Scientist: The target is methylated-DNA--[protein]-cysteine S-methyltransferase from Bombilactobacillus: MLFRQIYHSPIGEITIIASDKALVGVWLADQKYFAEGLPNQTIKNQANVITQLVDQWLELYFHKSPPLQLQITYNNTRLTPFRQQVWQTLQTVPWGQTITYQQLAQQVANKNYTRAVAQAVSHNPFTLIVPCHRVVGQGHQLTGFAGGLVRKRWLLNWEQ

The starting binder is a nanobody, numbered sequentially rather than by an antibody scheme: EVQLVESGGGLVQPGGSLRLSCAASGFTFSGGSMSWVRQAPGKGLEWVATILSVPSLTDYVDSVKGRFTISRDNAKKSLYLQMNSLRAEDTAVYYCAKGDYGGGVDDFDYRGQGTLVTVSS

Computed backbone of the complex, before any changes:
């Protein structure tokens, strides 16, 4: 049984999906890979404890009160040990700061993993919670965000 | 079948204004982002502006900020580009495109035939 809650943000509708035990995903309307890794289960349009925690986190984020990292279990069908390392490392990138794909690859493993890291970043099913918008290309190029460059630029400016 | 038809191009003097239009069909117009891209003579495609559907957030390439305004009418399935204070360097074929410039120029698989804007004294 999955629970769905909608958060209305300045950058579009955000869909929060969780089981009774874990966060399954957080997706922006019209983003690439929307609902990727969602298991084939019945979804209720009803909040639960986990969707409410994420909703509160988003409320803090969109009121410029940089929220602390959520202490919750993540469970998505596309979760792998490598992707978990990438996404956990991304969660250490502070509000208002960015990291390059190469720097992120170095922190996860080494620079030879830059392409694999970029794939993990693009398929992030936990938008904002795992701050993939803070990863930039060499020379501060805004490349690759599942939510699109308009929303990536908005988020980066929001965090200044 | 996705179709995008641009219009409103023409010859204009520097400092002048033009309004481009794009009529869209064959897809759910209100469900996604729309962009303008342009190609100057002898150059590659350049992204100009993007507008989201809901909310109507916009972004522009730096060279046109403050001069160009992208807008849309979802009921009419139309995209617009108001171009003010035109400069010679704005001379290009302008294309309406489906999507956001999020993955590079290849993300514009669906664009129209273009409309020519010439800025010349």
């Amino acid at each position: 049984m999955l629970f769905r809650q909608i958060y209305h943000s300045p950058i579009g509708e955000i869909t929060i999906i969780a089981s009774d035990k874990a966060l399954v995903g957080v997706w922006l309307a019209d983003q690439k890979y929307f609902a990727e890794g969602l298991p084939n289960q019945t979804i209720k349009n009803q909040a639960n404890v986990i969707t409410q925690l994420v909703d509160q986190w988003l409320e803090l984020y969109f009121h410029k009160s940089p929220p602390l990292q959520l202490q919750i279990t993540y469970n998505n069908t596309r979760l792998t040990p490598f992707r978990q390392q990438v996404w956990q490392t991304l969660q250490t990138v502070p509000w208002g700061q960015t990291i390059t794909y190469q720097q992120l690859a170095q922190q996860v493993a080494n620079k030879n993993y830059t392409r694999a890291v970029a794939q993990a970043v693009s398929h992030n099913p936990f938008t904002l919670i795992v701050p993939c918008h803070r990863v930039v290309g060499q020379g501060h190029q805004l490349t690759g965000f599942a939510g699109g460059l308009v929303r990536k630029r908005w988020l980066l400016n929001w965090e200044q | 079948e996705v179709q995008l038809v641009e219009s409103g191009g023409g010859l204009v003097q520097p400092g002048g204004s033009l309004r481009l239009s794009c009529a869209a069909s064959g897809f759910t117009f209100s469900g996604g982002s729309m962009s303008w891209v342009r190609q100057a003579p002898g150059k590659g495609l350049e992204w100009v502006a993007t507008i989201l559907s809901v909310p109507s957030l916009t972004d522009y390439v730096d060279s046109v900020k403050g001069r160009f305004t992208i807008s849309r009418d979802n009921a009419k399935k139309s995209l617009y580009l108001q171009m003010n204070s035109l400069r010679a360097e704005d001379t290009a074929v302008y294309y309406c495109a489906k999507g956001d410039y999020g993955g590079g120029v290849d993300d514009f698989d669906y664009r129209g035939q273009g409309t020519l804007v010439t800025v010349s004294s």

Where does it sit?

Colleague: Against several target loops and a helical stretch that includes L149 and V150. In the binder's CDR2, T50, L52, L57 and D59 gather around target V150, while D100 and Y101 in CDR3 meet target L149. These structures and every effect on binding are computed from a model's assessment of the interface, not measured.

Scientist: The first round combines G32S in CDR1 with G102Y in CDR3. What happens?

Colleague: Binder G32 grazes target D30, and G102 skims target T143 to F145 and L149. The pair greatly outperforms the start in silico and becomes the working design. S32 has no stable contact, but Y102 lies against target Q31, K32 and A146 to G148 and hydrogen-bonds to the backbones of D30 and F145. The ring probably helps by bridging two loops, though this round doesn't separate the substitutions.

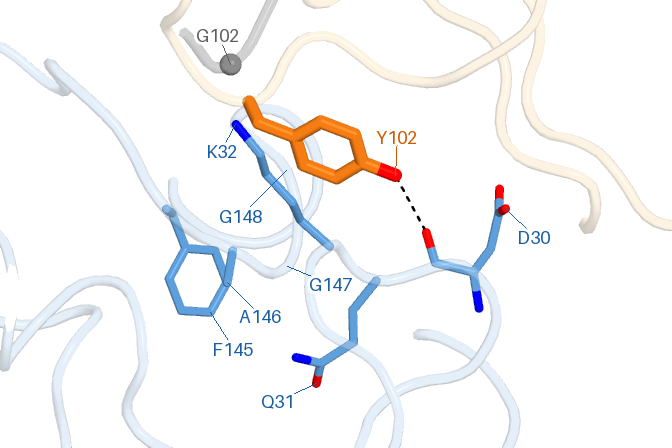
G102Y beside target D30 to K32 and F145 to G148, with the old residue gray, the new one orange and the target's residues blue. In every panel, a dashed line is a polar contact in that particular model; the text follows the consensus of the predictions, so the two can differ.

Scientist: What about S32D, where the serine has no lasting partner?

Colleague: It is predicted to be harmless but no better, so S32 stays. The aspartate finds no partner either. Binder D107 loses a salt bridge to target K32, apparently at little cost.

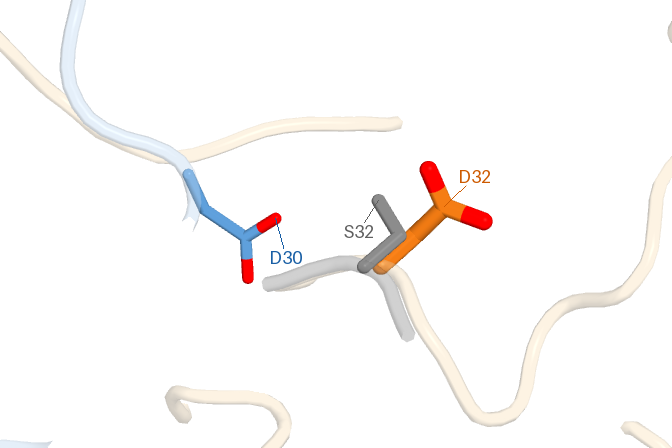
S32D shown with target D30.

Scientist: And G103Y, next to the CDR3 tyrosines?

Colleague: G103 only brushes target T143, G144 and L149. The substitution is predicted to be helpful and joins the working design. Y103 rests against target K32, S122 and G144 to A146, with a hydrogen bond to the A146 backbone. Small target residues likely leave that backbone accessible to a flat ring with a polar tip.

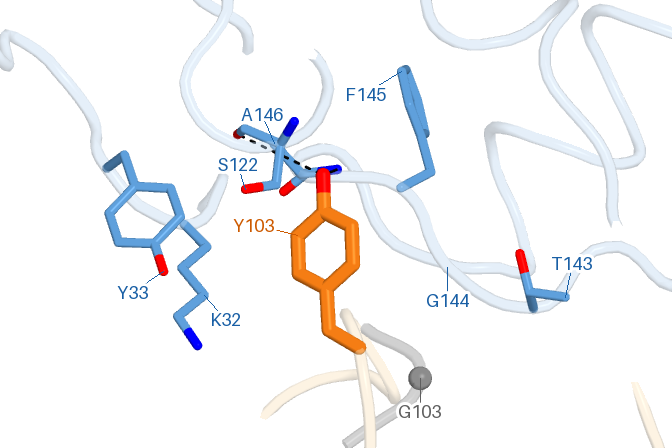
G103Y among target K32, Y33, S122 and T143 to A146.

Scientist: Suppose Y102G and Y103G come together, replacing both rings on those loops.

Colleague: That variant underperforms badly in silico. G102 just skims target G144 and L149, G103 holds no contact, and binder D107 lets go of target K32. Since S32 is still present, it evidently cannot stand in for the two tyrosines.

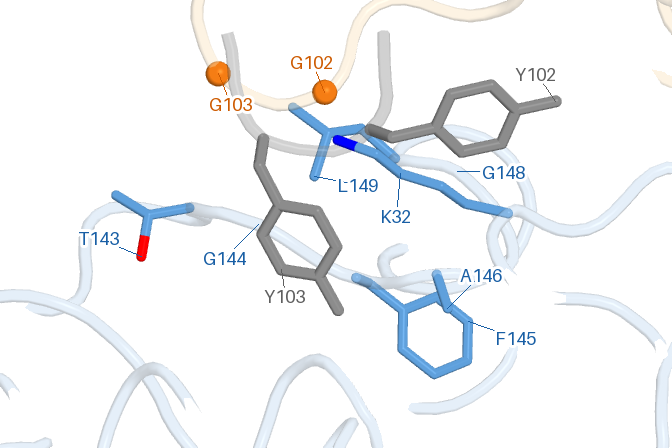
Y102G and Y103G with target K32, T143 to A146, G148 and L149.

Scientist: How does D59Q with Y102V fare?

Colleague: Binder D59 touches target V150 and forms a salt bridge with R153, while Y102 spans the two loops. Together the substitutions are predicted to be very harmful. Q59 keeps both neighbors without the salt bridge. V102 retains target K32, A146 and the main-chain bond to F145, but misses D30, Q31, G147 and G148. Either valine's short reach or the lost charge could contribute.

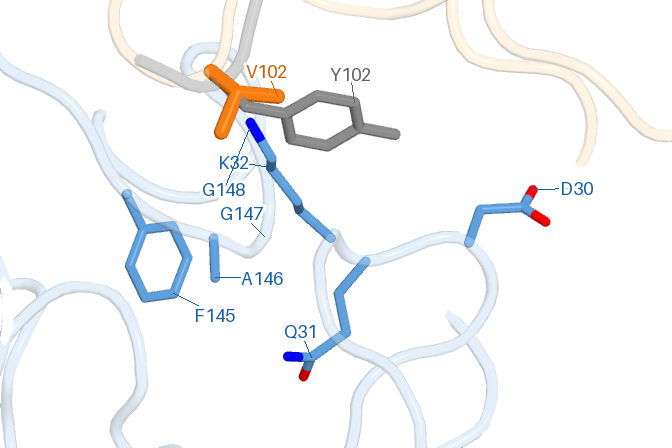
Y102V with target D30 to K32 and F145 to G148.

Scientist: And P55S paired with Y102G?

Colleague: P55, in CDR2, leans on target P10 and I11, and Y102 sits between its loops. This pair falls far short of the working design in silico. The binder can't be placed reliably, so there are no new contacts to interpret. Losing the ring is a plausible cause, but losing the rigid proline may matter too.

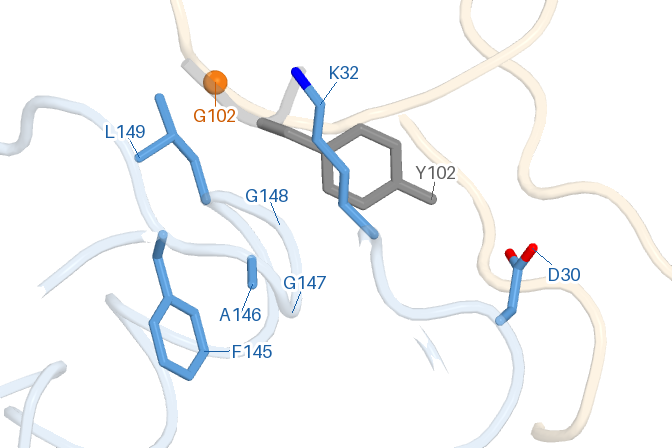
Y102G with target D30, K32 and F145 to L149.

Scientist: What does L52R do on its own?

Colleague: L52, also in CDR2, nestles against target V150 and R151. Arginine there is predicted to be severely harmful, and no trustworthy arrangement of the complex emerges. It probably trades a nonpolar contact for a positive charge uncomfortably near target R151.

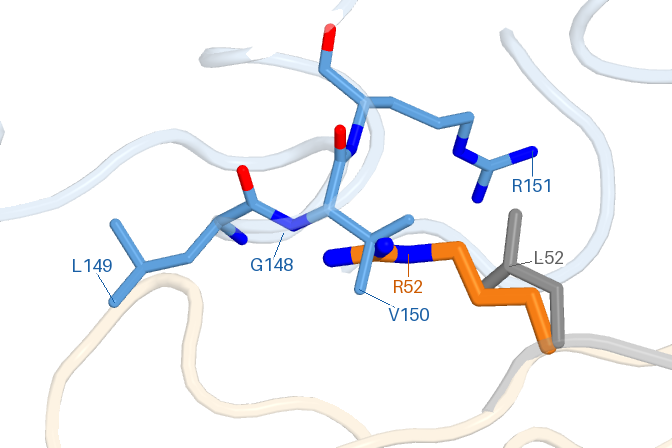
L52R, overlaid on the working design's pose, with target G148 to R151.

Scientist: What about G31R in CDR1?

Colleague: Binder G31 makes only glancing contact with target D30. The variant performs about the same in silico and isn't kept. R31 hardly reaches D30 either, so having an opposite charge nearby doesn't guarantee a salt bridge.

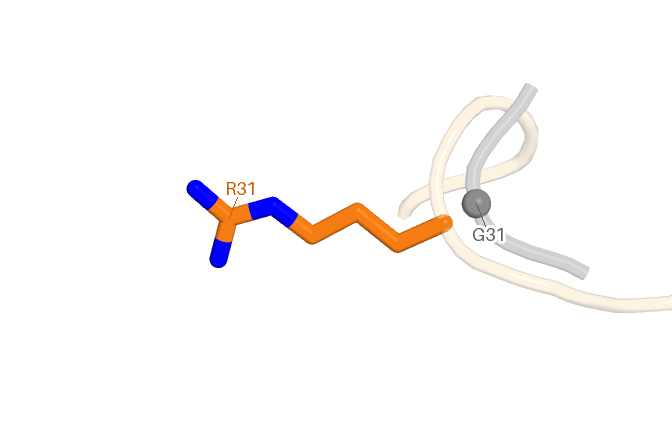
G31R, with no target residue near enough to draw.

Scientist: Then take G31A together with Y103V.

Colleague: G31 is at the fringe by target D30, and Y103 covers target K32, S122 and G144 to A146. The combination strongly underperforms in silico. A31 stays peripheral, while V103 rests only on target T143. Binder Y102 shifts too, giving up target D30 and Q31 for added interactions with F145 and A146. The contacts point toward the valine, although it isn't tested alone.

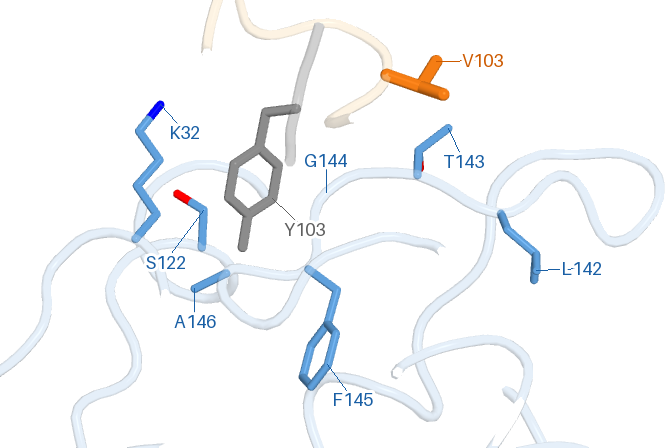
Y103V with target K32, S122 and L142 to A146.

Scientist: What comes of D100K in CDR3?

Colleague: Binder D100 touches target G148 and hydrogen-bonds to the backbone of L149 and V150. Reversing its charge is predicted to be highly harmful. K100 turns to form a salt bridge with target D30, but also lies near the positive R151. Aspartate likely suits the exposed backbone NH groups at the start of the helix, whose hydrogen bonds a lysine side chain cannot accept.

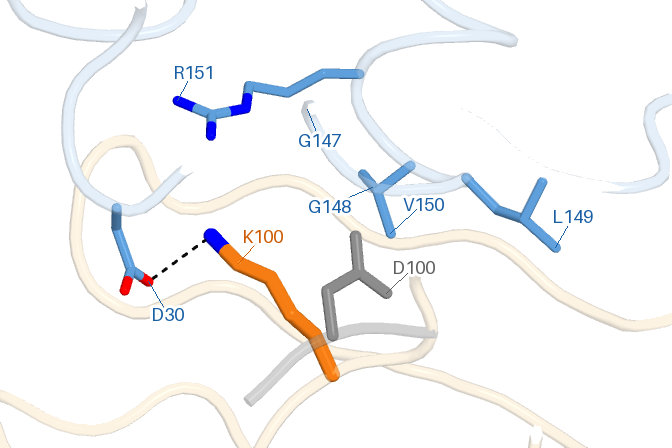
D100K with target D30 and G147 to R151.

Scientist: And V54L, where the CDR2 valine just grazes target G12?

Colleague: That is predicted to be harmless, with no gain, so V54 remains. Leucine brushes target I11 and G12, presumably too lightly for its extra carbon to count.

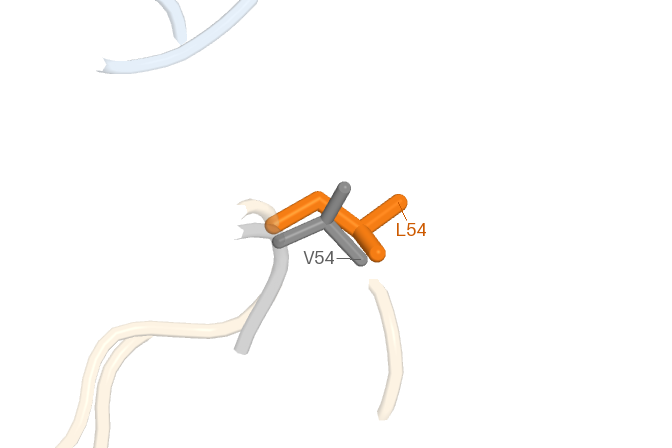
V54L, with no target residue close enough to show.

Scientist: How does a round with S32N and D59M turn out?

Colleague: Binder S32 now lightly touches target D30, and D59 has its contact with V150 and salt bridge to R153. The pair outperforms the working design in silico, and both are carried forward. N32 remains marginal. M59 lies across target L149, V150 and R153, and the backbone of binder T58 gains a hydrogen bond to R153. The salt bridge goes, as do the contacts of binder P55 with target P10 and I11 and of binder L57 with W154. Flexible, nonpolar methionine may fit this patch better, but the credit belongs to the pair.

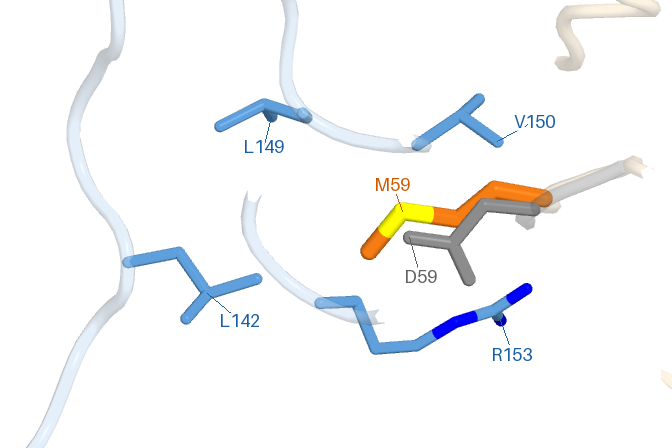
D59M with target L142, L149, V150 and R153.

Scientist: What happens with T50I and Y102E?

Colleague: Binder T50 sits against target V150, and Y102 still links the loops. This variant is predicted to be very harmful to binding, and its placement is too uncertain to assign contacts. Glutamate lacks the ring and might be repelled by target D30, while isoleucine might crowd V150. The round can't distinguish these possibilities.

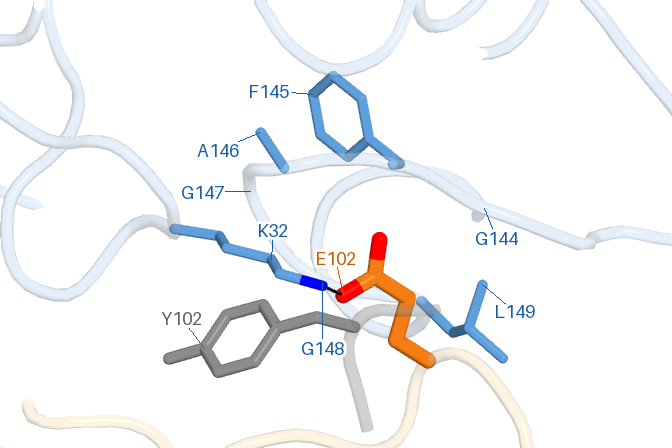
Y102E with target K32 and G144 to L149.

Scientist: What if both Y101L and Y102L are made?

Colleague: Binder Y101 lies on target L149 and shares a main-chain hydrogen bond with it, next to Y102 on the loops. The double leucine underperforms by a wide margin in silico. L101 preserves both interactions, whereas L102 keeps only target K32 and the main-chain bond to F145. That suggests hydrophobicity alone is insufficient at 102, though a cost at 101 isn't excluded.

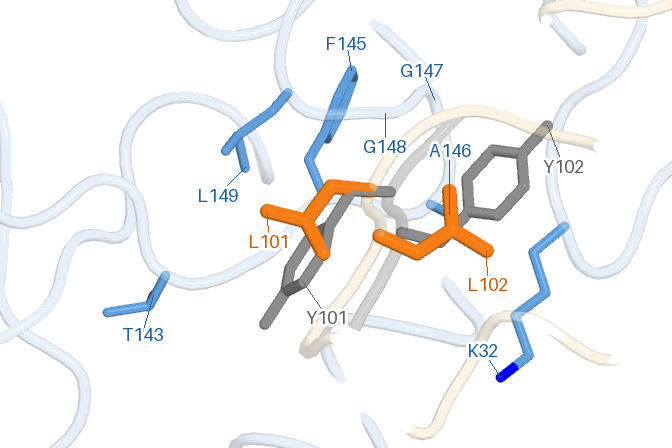
Y101L and Y102L with target K32, T143 and F145 to L149.

Scientist: And Y103H by itself?

Colleague: Y103 reaches from target K32 and S122 to the G144 to A146 stretch. Histidine is predicted to be strongly harmful. It retains only target G144, and neighboring binder Y102 loses target Q31 and its main-chain bond to F145. A smaller, more polar ring seems unable to fill the site and may unsettle the rest of CDR3.

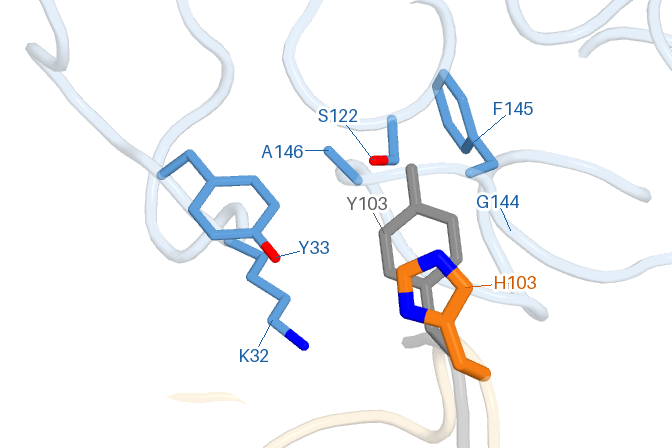
Y103H with target K32, Y33, S122 and G144 to A146.

Scientist: How about M59F with Y101T?

Colleague: Binder M59 covers target L149, V150 and R153, and Y101 also rests on L149. In silico, the variant heavily underperforms. F59 touches only V150, and T101 keeps just its main-chain bond, so neither side chain covers L149. New contacts elsewhere, including binder W47 on target V150, don't compensate. Uncovering L149 may be the problem, and either substitution could be responsible.

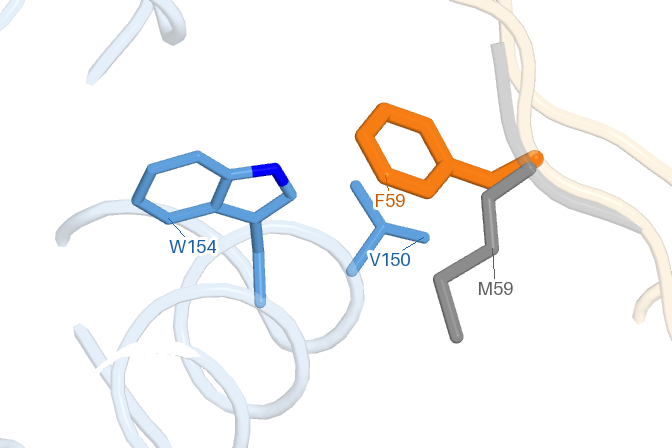
M59F with target V150 and W154, the earlier binder overlaid on the new pose.

Scientist: What does Y103G do alone, taking the ring off target K32, S122 and G144 to A146?

Colleague: It is predicted to be harmful, though less so than histidine. G103 merely grazes target L149, and binder D100 loses its hold on G148, L149 and V150. Tyrosine probably helps seat the whole loop. The cost doesn't simply follow size, so an ill-fitting side chain may be worse than none.

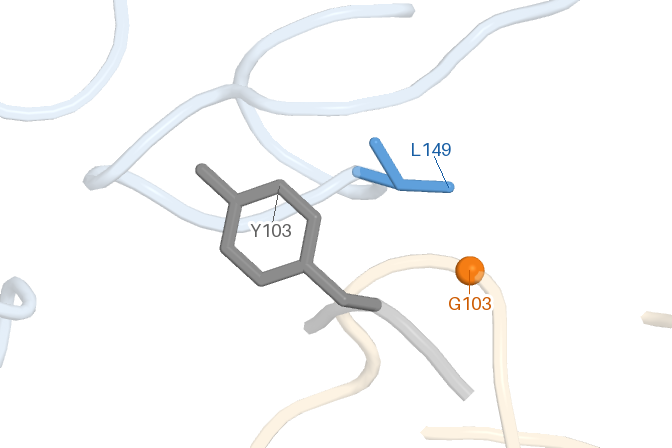
Y103G with target L149, the earlier binder overlaid on the new pose.

Scientist: Which design ranks highest overall?

Colleague: The one carrying G32N, D59M, G102Y and G103Y. It far outperforms the start in silico, with a confidently modelled interface: EVQLVESGGGLVQPGGSLRLSCAASGFTFSGNSMSWVRQAPGKGLEWVATILSVPSLTMYVDSVKGRFTISRDNAKKSLYLQMNSLRAEDTAVYYCAKGDYYYGVDDFDYRGQGTLVTVSS

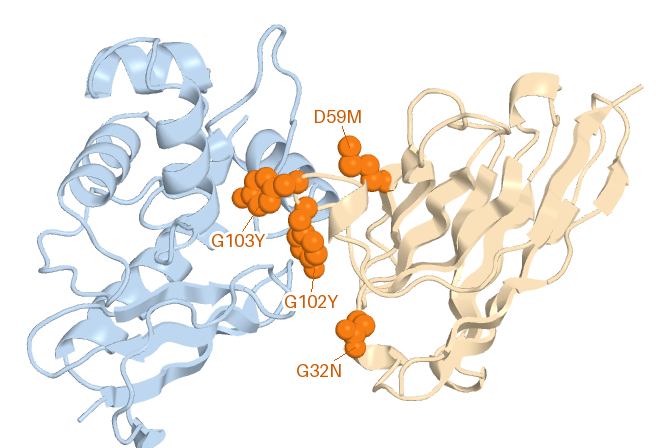
The whole final complex, with the target pale blue, the binder pale orange and side chains that differ from the start as orange spheres.

Scientist: So what does this target want from a binder?

Colleague: The predictions favor tyrosines at binder positions 102 and 103, spread over target K32 and the G144 to G148 loop and hydrogen-bonded to exposed backbone. The evidence is cleanest at 103, since 102 always changes alongside another position. They also favor aspartate at 100, accepting hydrogen bonds where the target helix begins.

Around target L149 and V150, the preferred surface is uncharged and largely nonpolar, formed by binder T50, L52, M59 and Y101, with no need for a salt bridge to target R153. Binder positions 31, 32 and 54 lie at the margins and tolerate the single substitutions tried.

The predictions argue against positive charge at binder 52 or 100, near target R151, and against exchanging the tyrosines at 102 and 103 for smaller residues, even hydrophobic or aromatic ones.